A phenylalanine on a short helix, with proline-rich loops on either side, is the landmark of our site. It belongs to our target, a NifU N-terminal domain-containing protein of the NIF iron-sulfur cluster assembly system, from Actinomycetes.

Here is the target: MPRFSPTVVDHFTNPRNSGRLAQPDVSAFIGNPVCGDQILLTAQVQGEAVSQVGFEAYGCSASLAVASILTERLTGMPVETIAAIEAGHVAEWAGGLSPEQQHVAALGADVAQRLANNYRNGIHEDVSTLPGT

And here is our starting minibinder, 90 residues long: PRTLQELARELKRVLKEGPDKERLLRIVREAFEVAFRQGGLRRLRDLFDFVEDFFYRAAEKKGGDYAIFVSEEFERELERIFNEVLEELQ

Predicted starting complex, target first:
């Protein structure tokens, strides 16, 4: 029985919005120091909604896929809605995540919420240099 | 040096061109090496599991000559490469 949903397989082998934006309005970086997974989101905002988003990520296959999945969902989404994203939403968008992958859903929700909070608080400098890039 | 996502994209591209096992396994080996250097056995095992699912879904979707990717022989070749990467890089 496959351990990875078709959505995760697709987004790992064909990521959307890969790369950071050159001039973002806001960014968010989240890393898990225990497992080493890291997600950077950079975004432009128009009319209090995300108009464009890019990502860089480092980690397991599910983490890389989730970063891609997030950028697809965030595009067009109001910042207020992004602030309410939870791990359960991320897991559902990924087509289900195994017990071993549940930390990835949390990481995804956390970086999305951090992006929204950074925008709301006027914090526009939250970037990192990811390993291997 | 290529990233895991660059190698994963190439794996998908080459697979679409046909079930060229030798060529696909060379890409898999390089990806296993990158994964091990990034995060040791844990990252390598994650990628191994992913690669199994990737090829399983390809065989299921395409059928025909792609059925070789659900064979016991193909599974043994993936395991051999996994073990060789461990032995060479640890």
């Amino acid at each position: 029985m496959p351990r990875f949903s078709p959505t995760v397989v697709d987004h790992f082998t064909n990521p959307r919005n890969s790369g950071r934006l050159a001039q973002p309005d806001v960014s968010a970086f989240i890393g898990n120091p225990v497992c080493g997974d890291q997600i950077l989101l950079t975004a432009q905002v128009q009319g209090e909604a995300v108009s464009q988003v890019g990502f860089e990520a480092y980690g397991c296959s599910a983490s890389l896929a989730v970063a891609s999945i997030l950028t697809e969902r965030l595009t067009g989404m109001p910042v207020e809605t992004i602030a309410a994203i939870e791990a359960g939403h991320v897991a559902e968008w990924a087509g289900g995540l195994s017990p071993e992958q549940q930390h990835v859903a949390a990481l995804g929700a956390d970086v999305a919420q951090r992006l929204a909070n950074n925008y709301r608080n006027g914090i526009h400098e939250d970037v990192s240099t990811l390993p291997g890039t | 040096p290529r990233t895991l996502q660059e190698l994963a994209r190439e794996l998908k591209r080459v697979l679409k061109e046909g079930p060229d096992k030798e060529r696909l396994l060379r890409i898999v080996r390089e990806a296993f090496e990158v994964a091990f250097r990034q995060g040791g056995l844990r990252r390598l095992r994650d990628l191994f599991d992913f690669v199994e699912d990737f090829f399983y879904r390809a065989a299921e979707k395409k059928g025909g000559d792609y059925a070789i990717f659900v064979s016991e022989e193909f599974e043994r070749e993936l395991e051999r490469i996994f073990n060789e990467v461990l032995e060479e890089l640890q």

None of these binders has been made or tested, so every structure and every effect on binding is a computed prediction. Mutations are always in the binder, and we compare each mutant with the current lead, which for now is the starting design.

We begin with Ala8Pro. This alanine, in the binder's first helix, rests on the target's Phe12 and Thr13. Predicted affinity goes down sharply. Proline still touches both residues, but the binder's Gln5 and Arg9 leave target Pro15, and its Lys12 trades a salt bridge for hydrogen bonds. Proline cannot donate a backbone hydrogen bond, so it probably distorts the helix.

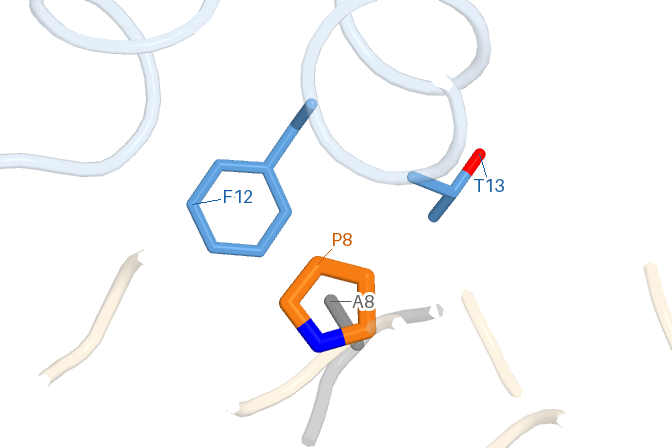
Ala8Pro beside target Phe12 and Thr13, with the old side chain gray, the new one orange and the target's residues blue. Only one of the repeated predictions is pictured each time, with dashes for its possible hydrogen bonds; some don't hold up in repeat predictions, and the text doesn't count them.

Now take Arg57Tyr, in the third helix. The arginine lies against target Pro2 and Pro6 and hydrogen-bonds to the backbone of Phe4. With tyrosine present, the binder's hold is expected to tighten. The hydrogen bond survives, the ring adds contacts with target Ser5 and Val9, and the binder's Phe54 also reaches Val9. Fuller packing around a preserved polar link may explain the gain. This mutant becomes the current lead.

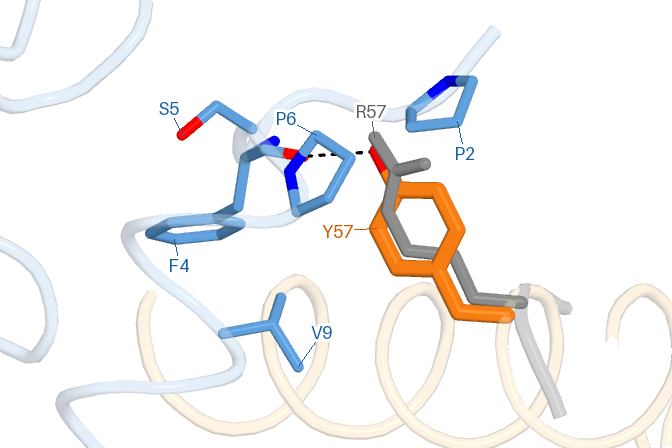
Arg57Tyr with target Pro2, Phe4, Ser5, Pro6 and Val9.

Next comes Gln5Leu + Lys12Arg + Phe50Met. Gln5 touches target Pro15, Phe55 and Leu64. Lys12 pairs with target Asp10 and touches Thr13 and Asn14, while Phe50, in the third helix, covers target Phe4, Val9, Phe12, Thr13 and Ser61. The predicted effect on affinity is beneficial. Leucine adds target Phe12 to a greasy patch that should suit it. Arginine keeps the salt bridge and adds hydrogen bonds to Thr13 and the Asp10 backbone, and methionine keeps all of the old ring's partners except Thr13. We cannot divide the credit, and all three join Tyr57 in the current lead.

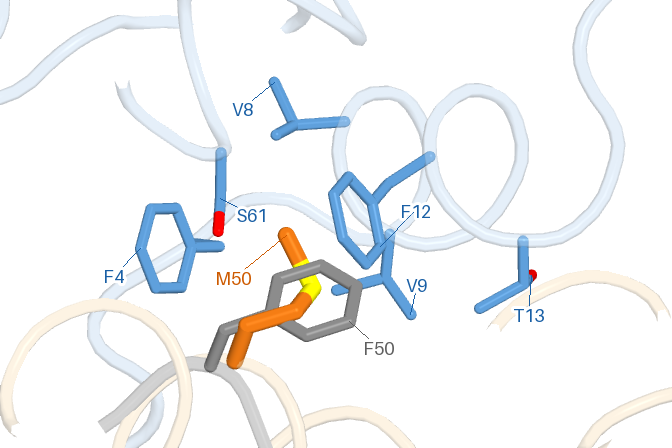
Phe50Met among target Phe4, Val9, Phe12, Thr13 and Ser61.

Consider Arg43Gln + Asp49Phe + Met50Gln, all in the third helix. Arg43 forms a salt bridge with target Asp37, Asp49 forms one with target Arg3, and Met50 sits among hydrophobic side chains. So, against the current lead, this mutant is predicted to bind far more weakly. It finds no reliable placement, so we have no new contacts to read. Removing two charge pairs while putting an amide in a greasy spot plausibly costs too much.

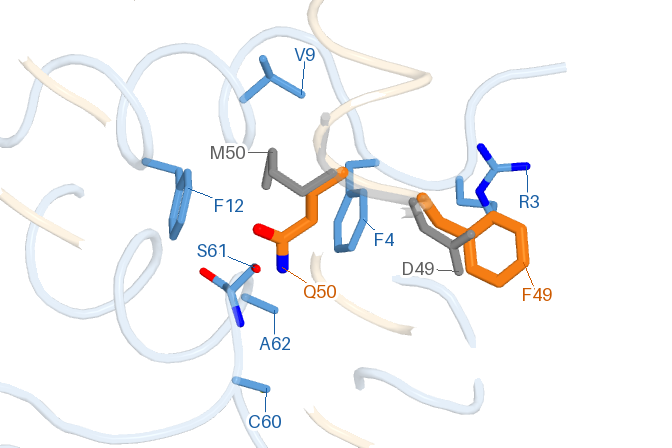
Met50Gln and Asp49Phe laid onto the earlier pose, near target Arg3, Phe4, Val9 and Phe12.

In Arg12Leu + Gln38Leu + Glu52Asp, we change the arginine paired with target Asp10, a second-helix glutamine lying on target Tyr58, and a third-helix glutamate paired with target Arg3. Here the mutations greatly lower predicted binding. Leu12 touches only Thr13, and neither Leu38 nor Asp52 keeps a steady contact. Aspartate may be too short to reach Arg3, but no single loss can take the blame.

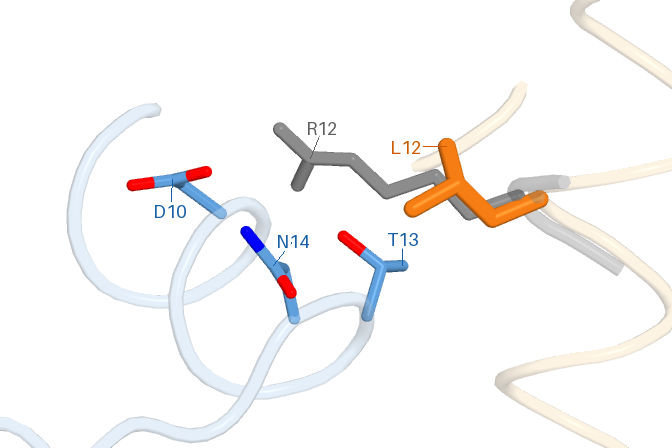
Arg12Leu beside target Asp10, Thr13 and Asn14.

Tyr57Phe removes just a hydroxyl from the residue that spans target Pro2, Ser5, Pro6 and Val9 and hydrogen-bonds to the Phe4 backbone. When we model binding, this hurts badly. The ring now touches only Phe4 and Val9, and the hydrogen bond is gone. Arginine and tyrosine both made that bond, which suggests that this position needs a donor.

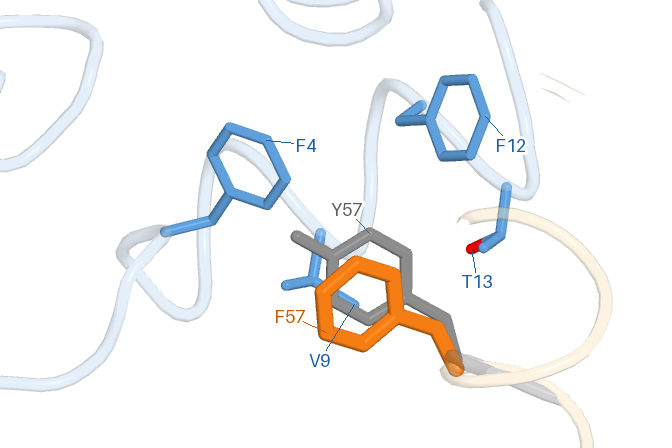
Tyr57Phe with target Phe4, Val9, Phe12 and Thr13, the old binder laid onto the new pose.

Leu5Gln + Ala8Arg + Met50Phe restores two starting residues and enlarges the alanine. All three positions touch target Phe12 in the current lead. Predicted affinity falls steeply. Gln5 leaves the hydrophobic patch to hydrogen-bond with target Ser18, Arg8 bonds to the Phe12 backbone but loses Thr13, and Phe50 regains Thr13. Losing leucine's packing is a plausible cost, though the other changes may contribute.

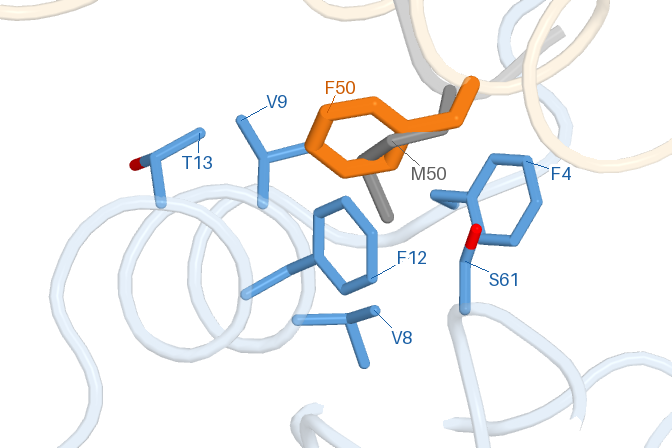
Met50Phe among target Phe4, Val9, Phe12, Thr13 and Ser61.

Now we have Leu5Lys + Leu47Ile + Asp53Glu. Both leucines touch target Phe12, and Asp53, in the third helix, hydrogen-bonds to the backbone of target Arg3 and Phe4. Given these mutations, the modelled hold loosens. Lys5 also turns to Ser18, Ile47 stays on Phe12, and Glu53 keeps only the bond to Arg3. Again, an uncovered hydrophobic patch may be part of the reason.

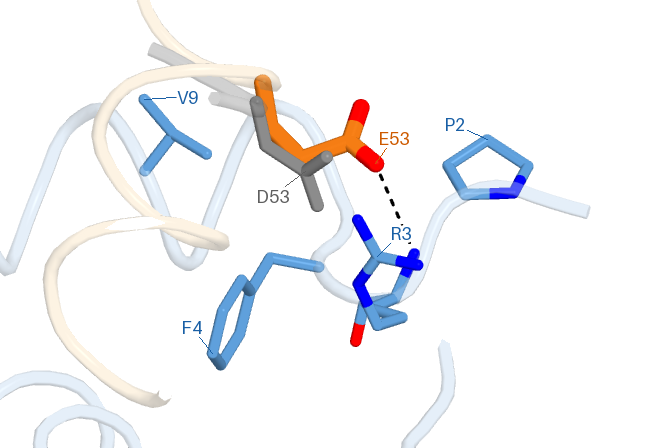
Asp53Glu beside target Pro2, Arg3, Phe4 and Val9.

Asp53Thr changes that aspartate alone, with its two backbone bonds and its contacts with target Pro2 and Phe4. The expected effect on affinity is essentially none. Threonine loses both bonds and lies against Phe4 and Val9, while the binder's Thr3 meets target Thr133. Either the new packing compensates or those bonds are worth little. We keep aspartate.

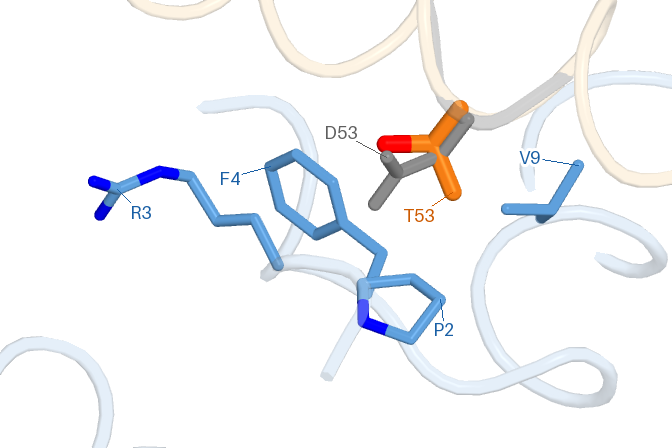
Asp53Thr beside target Pro2, Arg3, Phe4 and Val9.

Take Ala8Ser + Arg12Gly + Leu47Ala. Ala8 and Leu47 touch target Phe12, and Arg12 has its network around target Asp10 and Thr13. Side by side, this mutant and the current lead are predicted to bind about equally. Ser8 hydrogen-bonds to the Phe12 backbone, Gly12 and Ala47 only graze the target, and the binder's Leu4 moves onto Phe12 and Leu64. The new contacts may offset the losses. The arginine's network is evidently dispensable in this setting, so its removal may not explain the drop we saw with Leu12. The current lead stays.

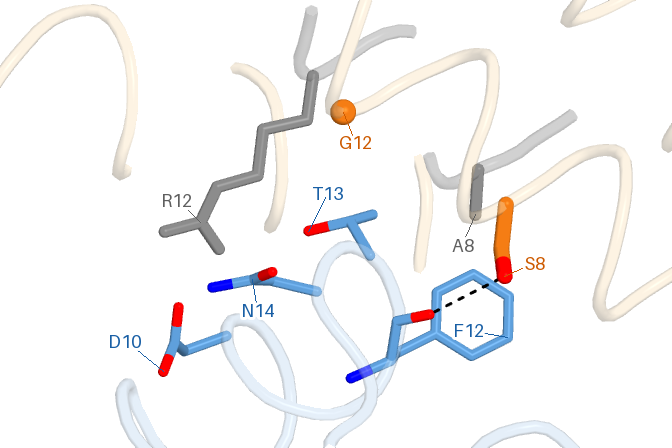
Arg12Gly and Ala8Ser with target Asp10, Phe12, Thr13 and Asn14.

Tyr56Ile replaces a third-helix ring whose only partner is target Pro2. Here the mutation keeps predicted binding roughly steady. Isoleucine hardly reaches the proline, so this peripheral contact probably contributes little. We retain tyrosine.

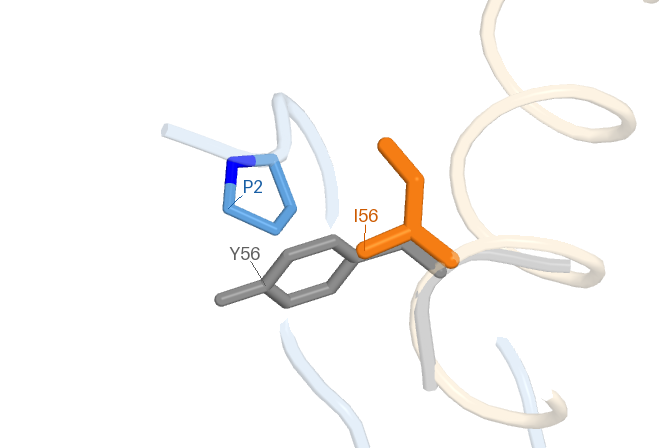
Tyr56Ile next to target Pro2.

Asp49Glu lengthens an acid that pairs with target Arg3. In the computed comparison, it neither helps nor hurts appreciably. Glutamate preserves the salt bridge and the packing, presumably because the flexible arginine accommodates either length. Aspartate stays.

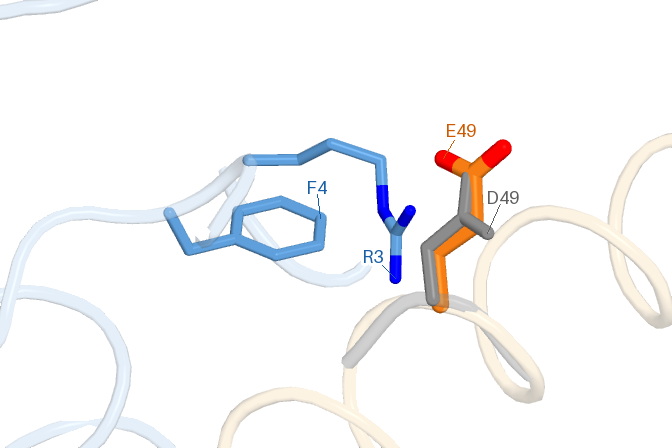
Asp49Glu beside target Arg3 and Phe4.

We turn to Gln38Arg + Asp46Phe + Asp53Glu. Gln38 rests on target Tyr58, Asp53 binds the target's N-terminal backbone, and Asp46, in the third helix, touches target Cys60 and hydrogen-bonds to both the side chain and backbone of Ser61. Predicted affinity drops a long way. Arg38 gains hydrogen bonds at target Tyr58 and Gly132, but Phe46 lies on Cys60 and Ala62 without bonding to Ser61. Glu53 loses its bond to Phe4, and the binder's Tyr56 and Tyr57 leave Pro2. Since position 53 gave up its bonds harmlessly with threonine, I suspect Asp46Phe, though it is never tried alone.

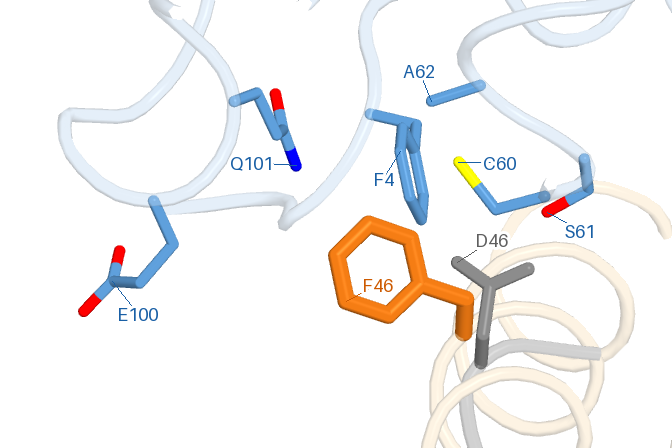
Asp46Phe near target Cys60, Ser61 and Ala62.

Leu47Arg + Met50Gln + Glu52Asp changes two hydrophobic residues touching target Phe12 and an acid paired with target Arg3. With these in place, the hold is expected to loosen greatly. No dependable pose emerges. Both mutants carrying Gln50 end this way, hinting that this position needs a nonpolar side chain, although a charge beside Phe12 could also be costly.

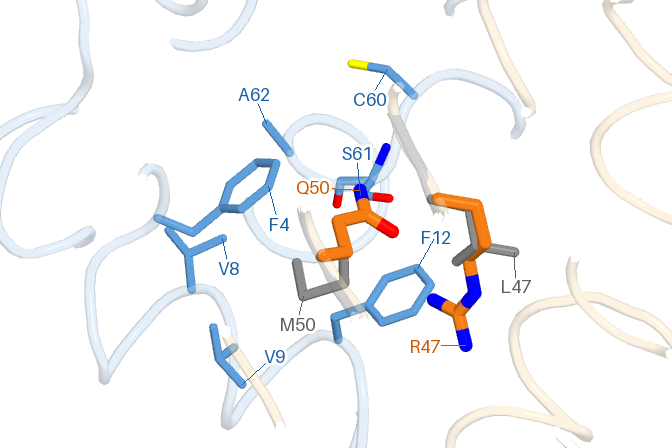
Met50Gln and Leu47Arg laid onto the earlier pose, near target Phe4, Val9, Phe12 and Ser61.

Then there is Leu5Glu + Arg12Met + Asp49Lys. The leucine covers its hydrophobic patch, while the other two pair with target Asp10 and Arg3. The predicted effect is strongly detrimental. The binder shifts, none of the new residues holds a steady contact, and its Arg43 loses target Asp37 and Cys60. An acid on a greasy surface and a lysine facing arginine are both likely liabilities.

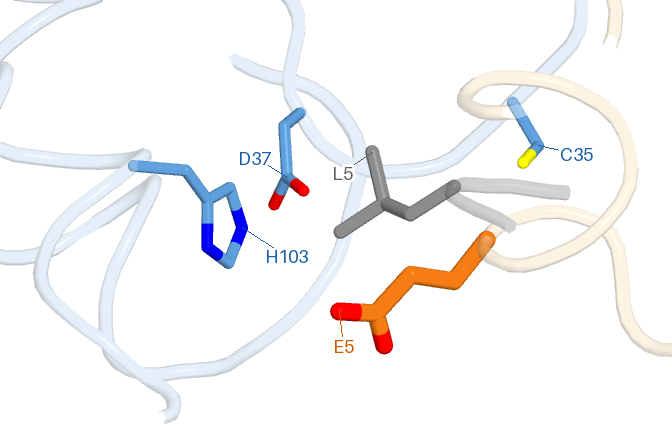
Leu5Glu with target Cys35, Asp37 and His103, the old binder laid onto the new pose.

Tyr57Lys returns us to the ring that lies along the target's N-terminal residues and bonds to the Phe4 backbone. So, mutant versus current lead: predicted binding is about the same. Lysine keeps that bond and touches target Pro6 and Val9, supporting the idea that a donor matters more than a ring. The contacts don't settle why lysine matches tyrosine when arginine fell short. We keep tyrosine.

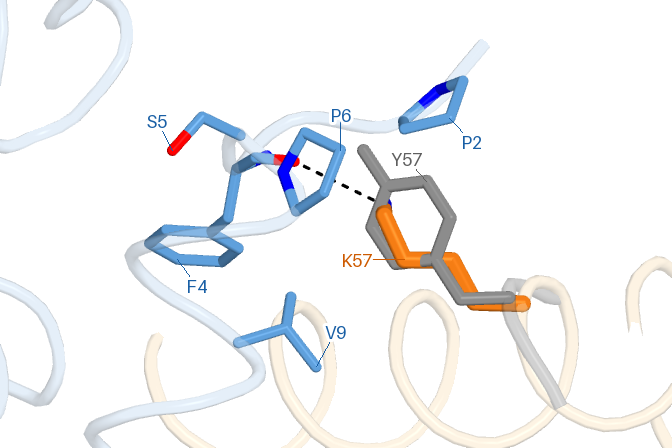
Tyr57Lys with target Pro2, Phe4, Ser5, Pro6 and Val9.

Ala8Phe puts a large ring where alanine meets target Phe12 and Thr13. Here the mutation leaves computed binding about where it was. Phenylalanine touches the same pair, while the binder's Arg12 loses a backbone bond and its Gln38 leaves target Tyr58. There seems to be room for bulk, which points to proline's backbone as its problem. Alanine stays.

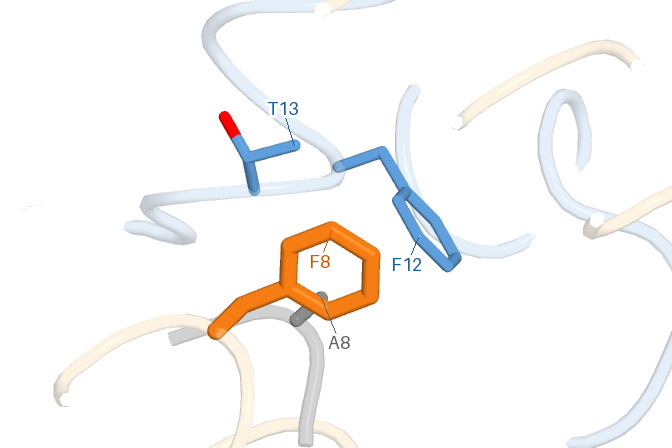
Ala8Phe beside target Phe12 and Thr13.

Our best design, then, carries Gln5Leu + Lys12Arg + Phe50Met + Arg57Tyr. It has a confidently modelled interface and is predicted to bind far better than the start.

Here is its sequence: PRTLLELARELRRVLKEGPDKERLLRIVREAFEVAFRQGGLRRLRDLFDMVEDFFYYAAEKKGGDYAIFVSEEFERELERIFNEVLEELQ

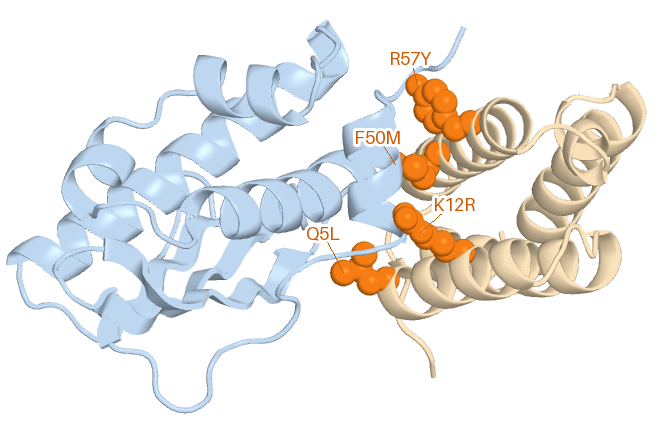
The final complex, with the target pale blue, the binder pale orange and the side chains that differ from the start as orange spheres.

So what does this target want? The predictions favor hydrophobic cover around its Phe12, with leucine at binder position 5 and a nonpolar residue such as methionine at 50. At 57 they favor tyrosine or lysine, long side chains that can donate a hydrogen bond to the target's Phe4 backbone while touching Pro6 and Val9. Less directly, they favor keeping the binder's Asp46 on target Ser61, its Arg43 on target Asp37, and acids at 49 and 52 facing target Arg3. Positions 8, 53 and 56 allow some variety without a predicted gain, as do 12 and 47 in one combination.

The predictions argue against proline at 8 and phenylalanine at 57. On the weaker evidence of combined mutations, they also discourage polar or charged residues at 5, glutamine at 50, a bulky ring at 46 and a positive charge at 49.